# A minibinder for KaiB, one mutation at a time

The target is KaiB, a circadian clock protein, here from Alphaproteobacteria. The binding site combines exposed loops, a strand with backbone groups available for pairing, and parts of the neighbouring helices.

Target sequence: MTDSVERPRRVLRLYVAGHNAAAQRARENRLRLLAASHAIAEIEVVDVLEQPGLAEAAGILATPTLSDETRHPPRRIVGDLSDHARVLSFLAIRSEEEKR

Starting sequence of the 85-residue binder: STVTVTVDLSPGISPKAFRLFKLKLLNVPWPKKGHIISEQKRTGRTITIKVILAEDATEADKAKMKKQVENIIRQTAKEAKEEAQ

Computed backbone of the complex, before any changes:
Amino acid sequence: MTDSVERPRRVLRLYVAGHNAAAQRARENRLRLLAASHAIAEIEVVDVLEQPGLAEAAGILATPTLSDETRHPPRRIVGDLSDHARVLSFLAIRSEEEKR
Amino acid sequence: STVTVTVDLSPGISPKAFRLFKLKLLNVPWPKKGHIISEQKRTGRTITIKVILAEDATEADKAKMKKQVENIIRQTAKEAKEEAQ
């Protein structure tokens, strides 16, 4: 495969409910998380009010939820995503400044 | 440090009430400061939430968080049951 790079990049999903204040903060933190780690290729935004079937199939109970679609078992974080280092650590995604 | 909350809603919740409960739960303002909900799982009508607290969380902090999460789930279910009638 020609895309076997040294560090496989992750695609995450961010589930939000419409455009309330919590959804707005989650979208802002999405941009900051993308800036904080090049190990994340994309964070796809899913609005559960527009796609309720997708949220149900994924088992989403609360929003905002940031979900790692590649983990076994899957890991999901709900609520305050503002502590970006803690979020990345929990998802086992290294930031560019953290080389351990 | 973590707390895990499990609530079984199967006794006393109709299918209509449970659909309303799920919709209402999506809009609940979860507690924000110093913690991450690391797991949300539903098996049938049993809800499991795992919360990772701040590193310096006391046993009192854990007990408070557990009660807050339980109250959110049970109050949301109560409201859904009332609306479904």

At the start, binder residues L25 and L26 in helix 1 and Q40 and R42 in strand 2 gather around the target loop carrying L61 and A62. Binder K22 and R42 form salt bridges with target E56, while binder I37 pairs its backbone with that of target V78.

All structures here are computed rather than measured, so every effect on binding is a prediction. Each design is made from, and compared with, the best one so far, called the reference.

## Design 1: P29D

Binder P29 lies in a loop and has no consistent contact with the target. Replacing it with aspartate leaves predicted binding about the same. D29 only grazes target R25, so the opposite charges apparently contribute little, and the starting design remains the reference.

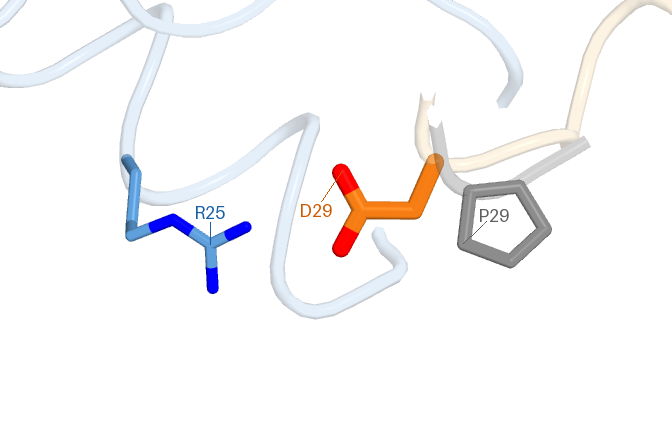
P29D near target R25, with the old side chain in gray, the new one in orange and target residues in blue. The close-ups each come from a single predicted structure, whose polar contacts are dashed; the text counts only contacts that most of the models share.

## Design 2: I49F

Binder I49, in strand 3, also lacks a consistent target contact. With phenylalanine here, the predicted effect is positive. F49 rests against target L61 and A62, and binder N27 gains a hydrogen bond to target N20. The larger ring probably reaches a nonpolar surface that isoleucine cannot. This design becomes the reference.

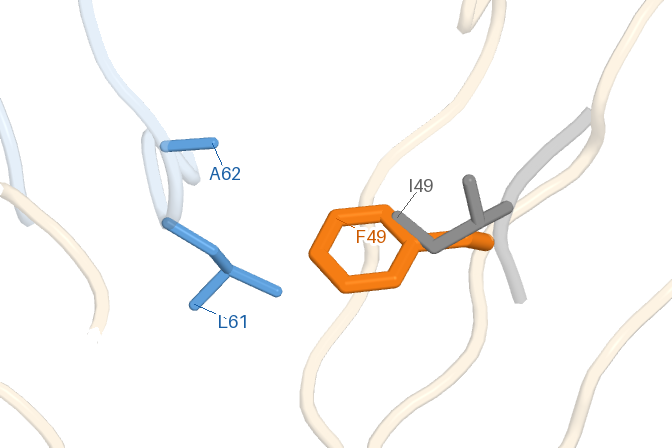
I49F beside target L61 and A62.

## Design 3: L25T

Binder L25, in helix 1, sits against target L61. Changing it to threonine gives a predicted loss. T25 hydrogen-bonds to the backbone of L61, but the leucine packing disappears, as does the contact between binder L26 and target A62. The new bond seems too little to repay the lost nonpolar contact.

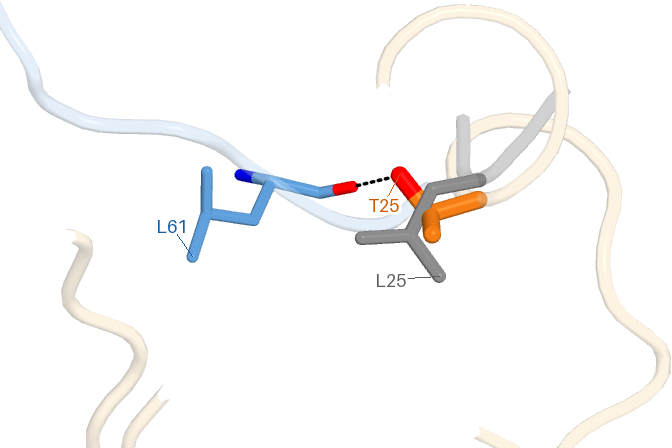
L25T beside target L61.

## Design 4: L25A

The same leucine, lying against target L61, is now shortened to alanine. The modelled interaction gets weaker. A25 only brushes target L61 and A62. Together with the threonine result, this suggests that position 25 needs the reach of a sizeable hydrophobic side chain. L25 stays.

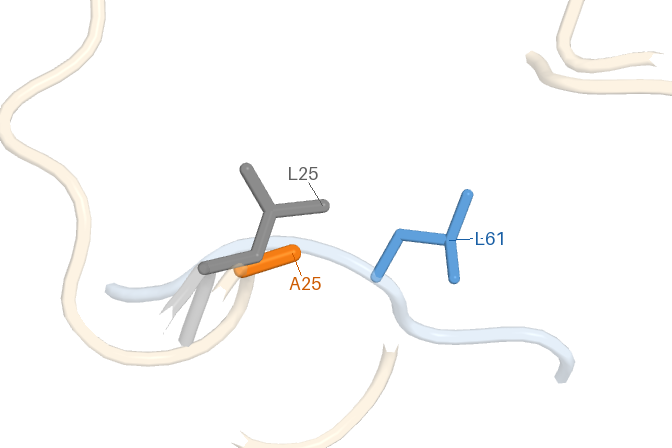
L25A beside target L61.

## Design 5: H35I

Binder H35 is a loop residue in marginal contact with target R86. The isoleucine variant comes out ahead in the prediction. I35 forms a backbone hydrogen bond with target V78, while binder I37 gains both backbone pairing and packing with target R76. Binder I47 now meets target L61, although binder L26 loses its packing against target I60, L61 and A62.

Isoleucine favors extended backbone conformations, so it may help this segment line up along the target strand. The reference now carries H35I+I49F.

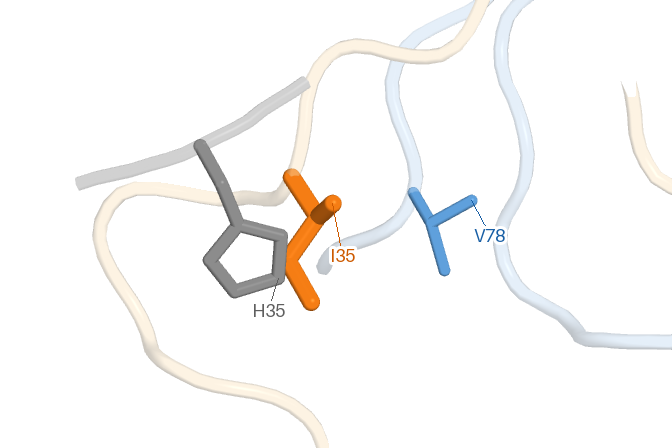
H35I near target V78, with the old binder superimposed on the new pose.

## Design 6: I47V

Binder I47, in strand 3, leans on target L61, and valine shortens it by one carbon. Predicted binding is essentially unchanged. V47 scarcely reaches L61, which suggests that this contact is dispensable. The reference keeps I47.

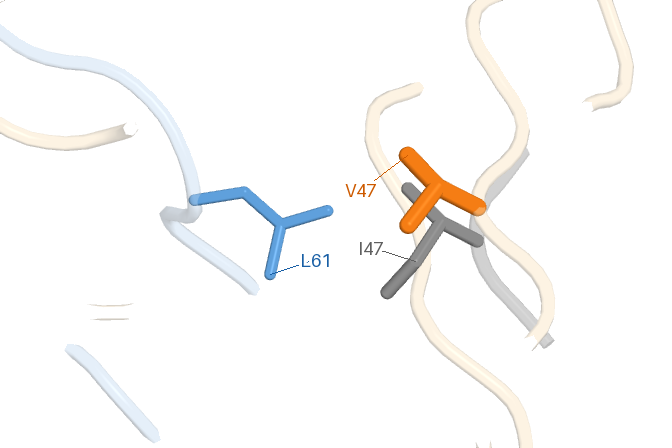
I47V beside target L61.

## Design 7: K41E

Binder K41, in strand 2, only skims target L61. Reversing its charge with glutamate is predicted to impair binding. E41 makes equally little contact, but other residues shift. Binder L26 gains backbone pairing with target T63 and binder W30 meets target G79, while packing is lost between binder I37 and target R76 and between binder F49 and target A62. The contacts at position 41 do not explain the result, so the effect may be indirect.

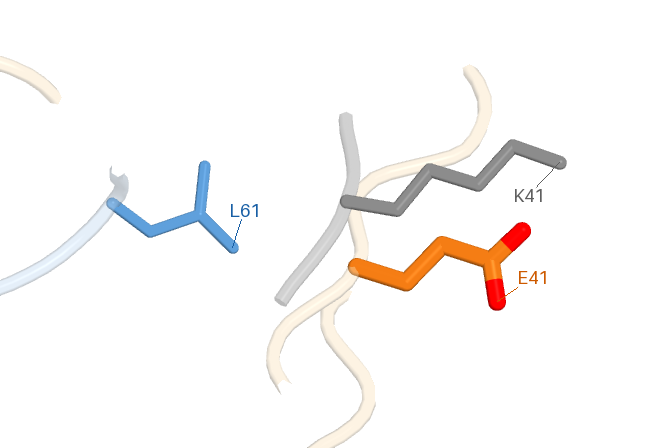
K41E near target L61.

## Design 8: Q40E

Binder Q40, in strand 2, lies against target I60 and L61 and hydrogen-bonds to T65 and to the backbone of L61 and A62. Substituting glutamate produces a large predicted loss. E40 still touches L61 but makes none of those hydrogen bonds. Binder I36, I37 and R42 also lose packing, although binder L26 regains some.

The two side chains have nearly the same shape, but the glutamine amide can donate hydrogen bonds and a charged carboxylate cannot. The mutation probably leaves an unpaired charge in a site suited to a donor.

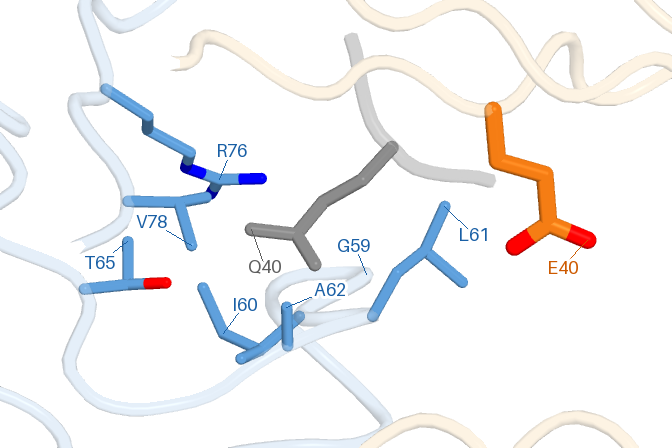
Q40E among target G59, I60, L61, A62, T65, R76 and V78.

## Design 9: F49V

In the current reference, binder F49 contacts target A62. With valine in its place, the modelled interaction gets much weaker. V49 has no lasting target contact. Binder I37, Q40 and I47 lose packing against target R76, I60 and L61 respectively, though binder L26 regains target A62. Like isoleucine, valine appears too short to span this gap.

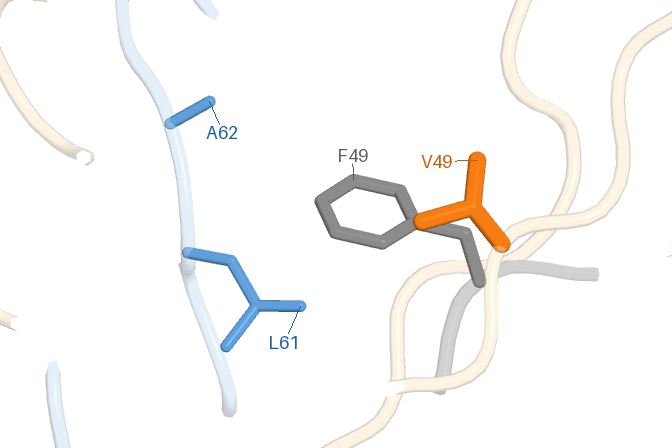
F49V near target L61 and A62.

## Design 10: P29D

Binder P29, still without a consistent target contact, is again changed to aspartate, now alongside H35I+I49F. This time there is a large predicted gain. D29 itself only grazes target A22. Elsewhere, binder K22 recovers its salt bridge with target E56, and binder L26 returns to target I60 and L61. The backbone bonds gained in design 5 disappear, along with the contact between binder I36 and target F90.

The aspartate's own contact cannot account for the gain. Removing proline's backbone constraint may let the binder settle differently, in a way that helps only once other mutations are present. The reference becomes P29D+H35I+I49F.

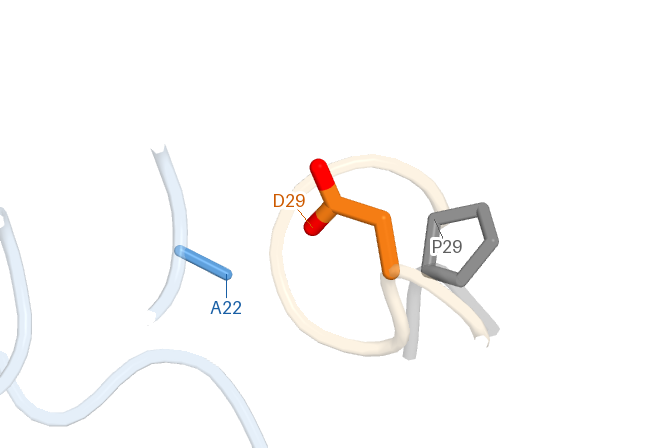
P29D near target A22.

## Design 11: I36M

Binder I36, in a loop, rests on target I77 and G79. Methionine comes out level in the prediction. M36 keeps the I77 contact and gives up G79, while binder I52 gains contact with I77. These changes may offset each other, and I36 is retained.

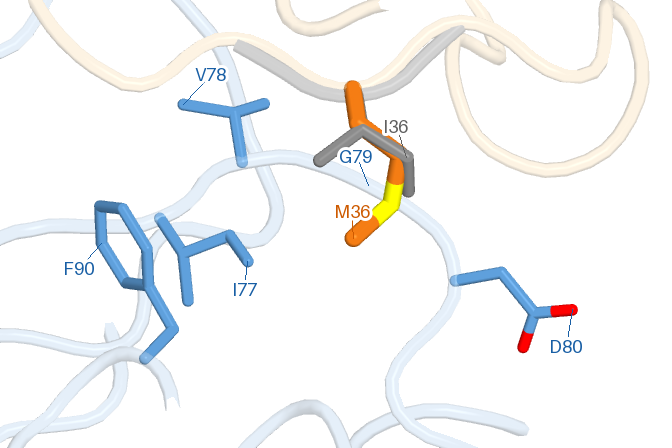
I36M with target I77, V78, G79, D80 and F90.

## Design 12: P31G

Binder P31, another loop residue, nestles among target A22, P64, G79 and D80. Reducing it to glycine has a neutral predicted effect. G31 makes only faint contact with G79 and D80, binder I36 loses target G79, and binder L26 gains target A62. The contacts do not clearly explain why this much lost packing is tolerated. P31 stays.

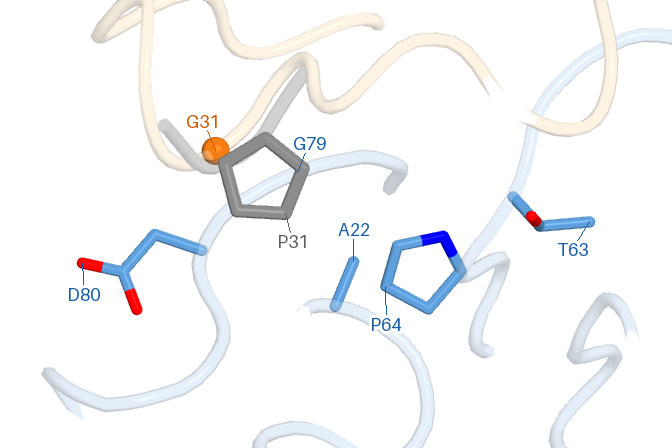
P31G among target A22, T63, P64, G79 and D80.

## Design 13: N27S

Binder N27, in helix 1, lightly touches target A17 and N20. Serine brings neither a predicted gain nor a loss. S27 has the same marginal contacts, as might be expected when one small polar residue replaces another at the rim of an interface.

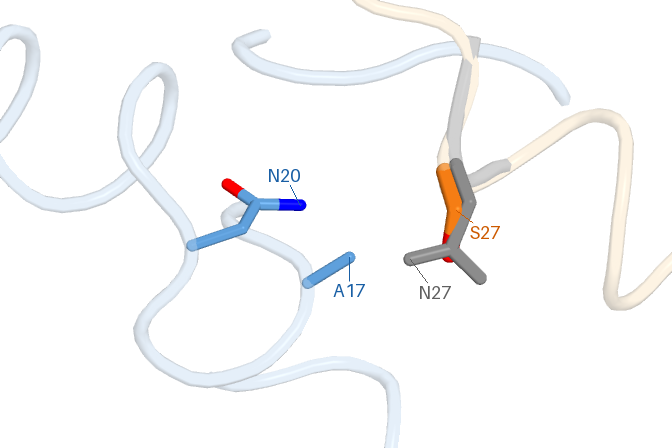
N27S near target A17 and N20.

## Design 14: I37L

Binder I37, in strand 2, engages target V78 through both packing and backbone pairing. With leucine, the modelled interaction is about as strong as before. L37 preserves both contacts, and binder F49 picks up target A62. Either hydrophobic isomer seems able to support the pairing, and the reference keeps I37.

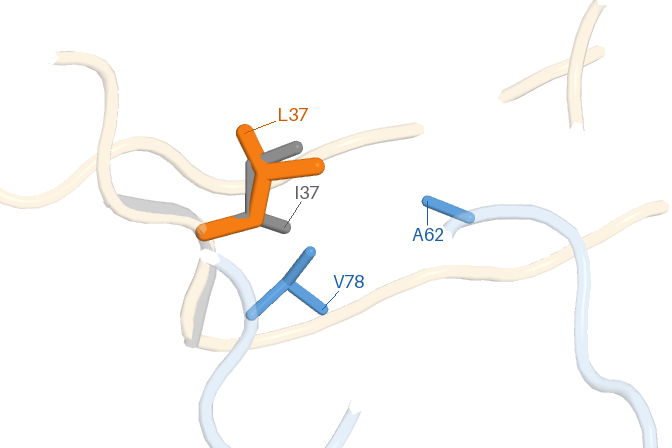
I37L with target A62 and V78.

## Design 15: I52V

Binder I52, in strand 3, lies against target F90. Trimming it to valine makes no appreciable difference to predicted binding. V52 no longer holds a target contact, so the interaction with F90 probably contributes little. The mutation is not carried forward.

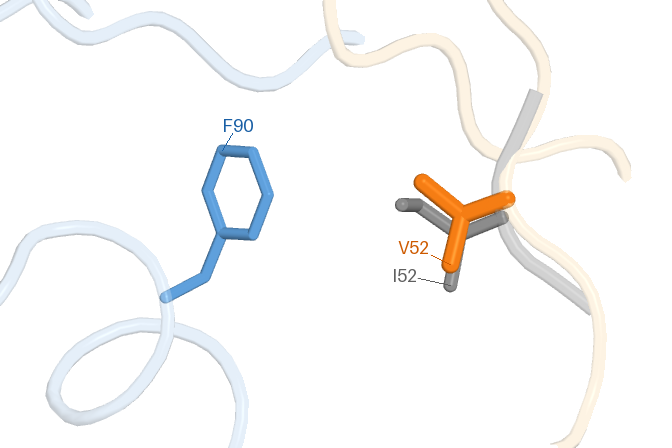
I52V near target F90.

## Design 16: R42Q

Binder R42, in strand 2, forms a salt bridge with target E56 and lies along L61. The glutamine variant roughly ties with the reference in the prediction. Q42 keeps the packing but loses the salt bridge. Binder K22 also pairs with E56, which may make the arginine's charge redundant. R42 remains.

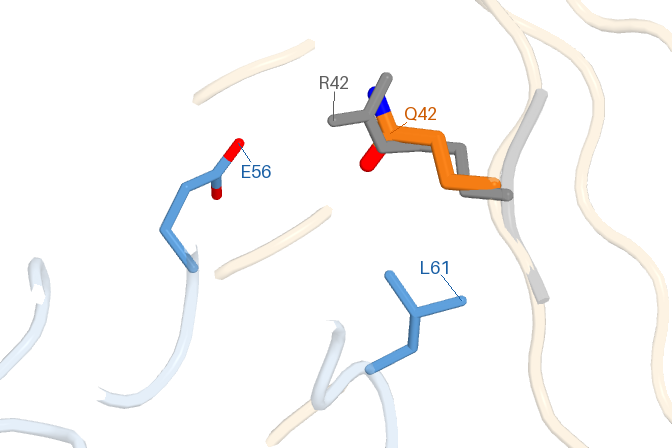
R42Q beside target E56 and L61.

## Design 17: N27H

Binder N27, just within reach of target A17 and N20, is next enlarged to histidine. The predicted effect is neutral. H27 settles against target A17 and L49, but extra contact at this edge of the site apparently adds little.

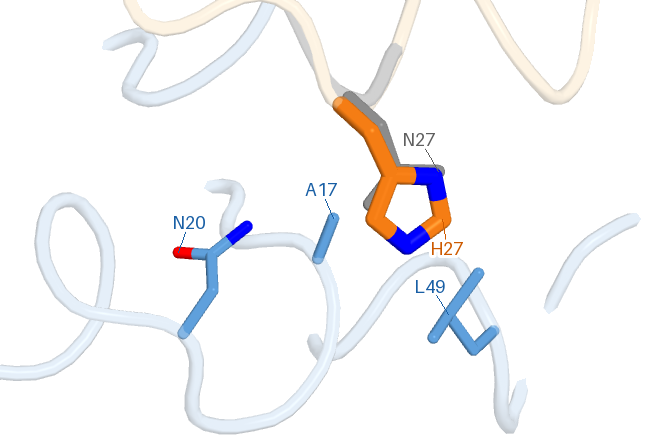
N27H with target A17, N20 and L49.

## Design 18: D29F

Binder D29 makes only glancing contact with target A22. With phenylalanine in this loop position, the design comes out behind in the prediction. F29 packs against A22, but binder P31 loses that contact, binder L25 loses target L61, and binder I36 loses target G79. The bulky ring may win its own contact by displacing the surrounding binder. D29 is kept.

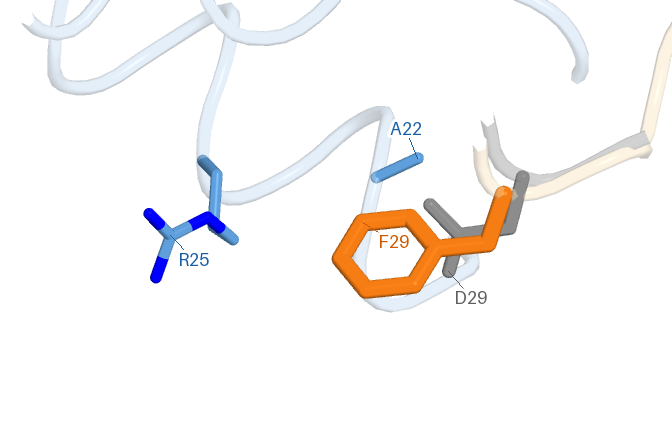
D29F near target A22 and R25.

## Design 19: N27D

Binder N27, on the fringe of target A17 and N20, is changed to aspartate. Predicted binding holds steady. D27 hydrogen-bonds to N20, but an exposed bond competes with water and probably yields little net benefit. The reference is unchanged.

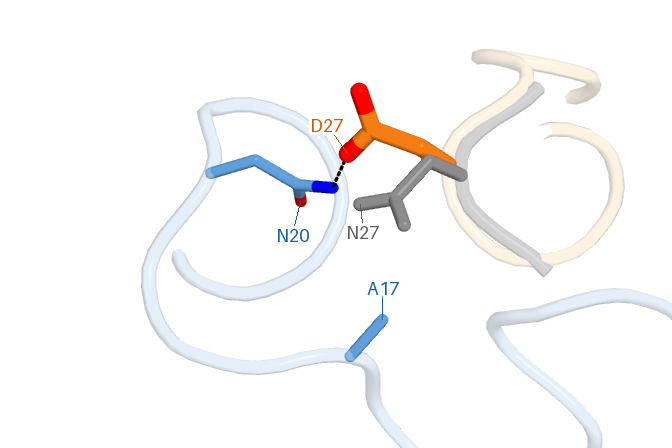
N27D near target A17 and N20.

## The final design: P29D+H35I+I49F

Design 10 is the best of the series. It shows a large predicted gain over the start, and its interface is modelled with confidence.

Final binder sequence: STVTVTVDLSPGISPKAFRLFKLKLLNVDWPKKGIIISEQKRTGRTITFKVILAEDATEADKAKMKKQVENIIRQTAKEAKEEAQ

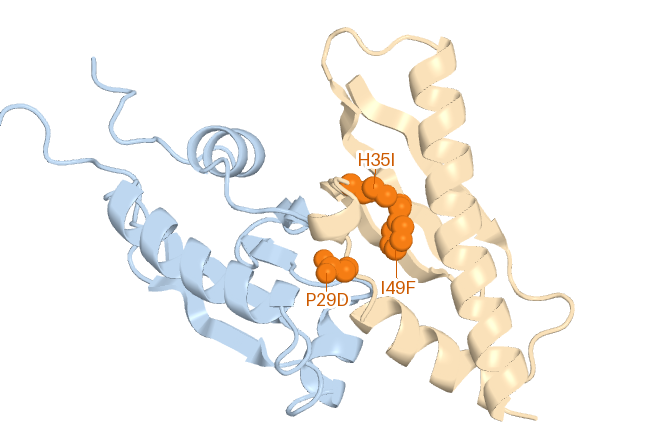
The final complex, with KaiB in pale blue, the binder in pale orange and the side chains changed by P29D+H35I+I49F as orange spheres.

## What KaiB wants from a binder

The predictions favor a binder that satisfies both the nonpolar surface and the polar backbone of the target loop around L61 and A62. This calls for a sizeable hydrophobic residue such as leucine at binder position 25, a large ring such as phenylalanine at 49, and glutamine at 40 to hydrogen-bond with the loop backbone and target T65. Binder L26 and W30 add packing, and binder K22 pairs with target E56, although no mutation tests these three.

Along the target strand, isoleucine or leucine at binder position 37 supports pairing with target V78. In the binder loop, the models prefer isoleucine to histidine at 35 and, with I35 and F49 present, aspartate to proline or phenylalanine at 29. Both preferences may reflect loop shape more than direct contact, and position 29 shows that a neutral mutation can deserve another try in a new background.

Binder positions 27, 31, 36, 42, 47 and 52 tolerate the individual substitutions tried, even when contacts come or go. The changes to avoid, according to the predictions, are shorter side chains at 25 or 49, glutamate at 41 and especially at 40, and a bulky ring at 29.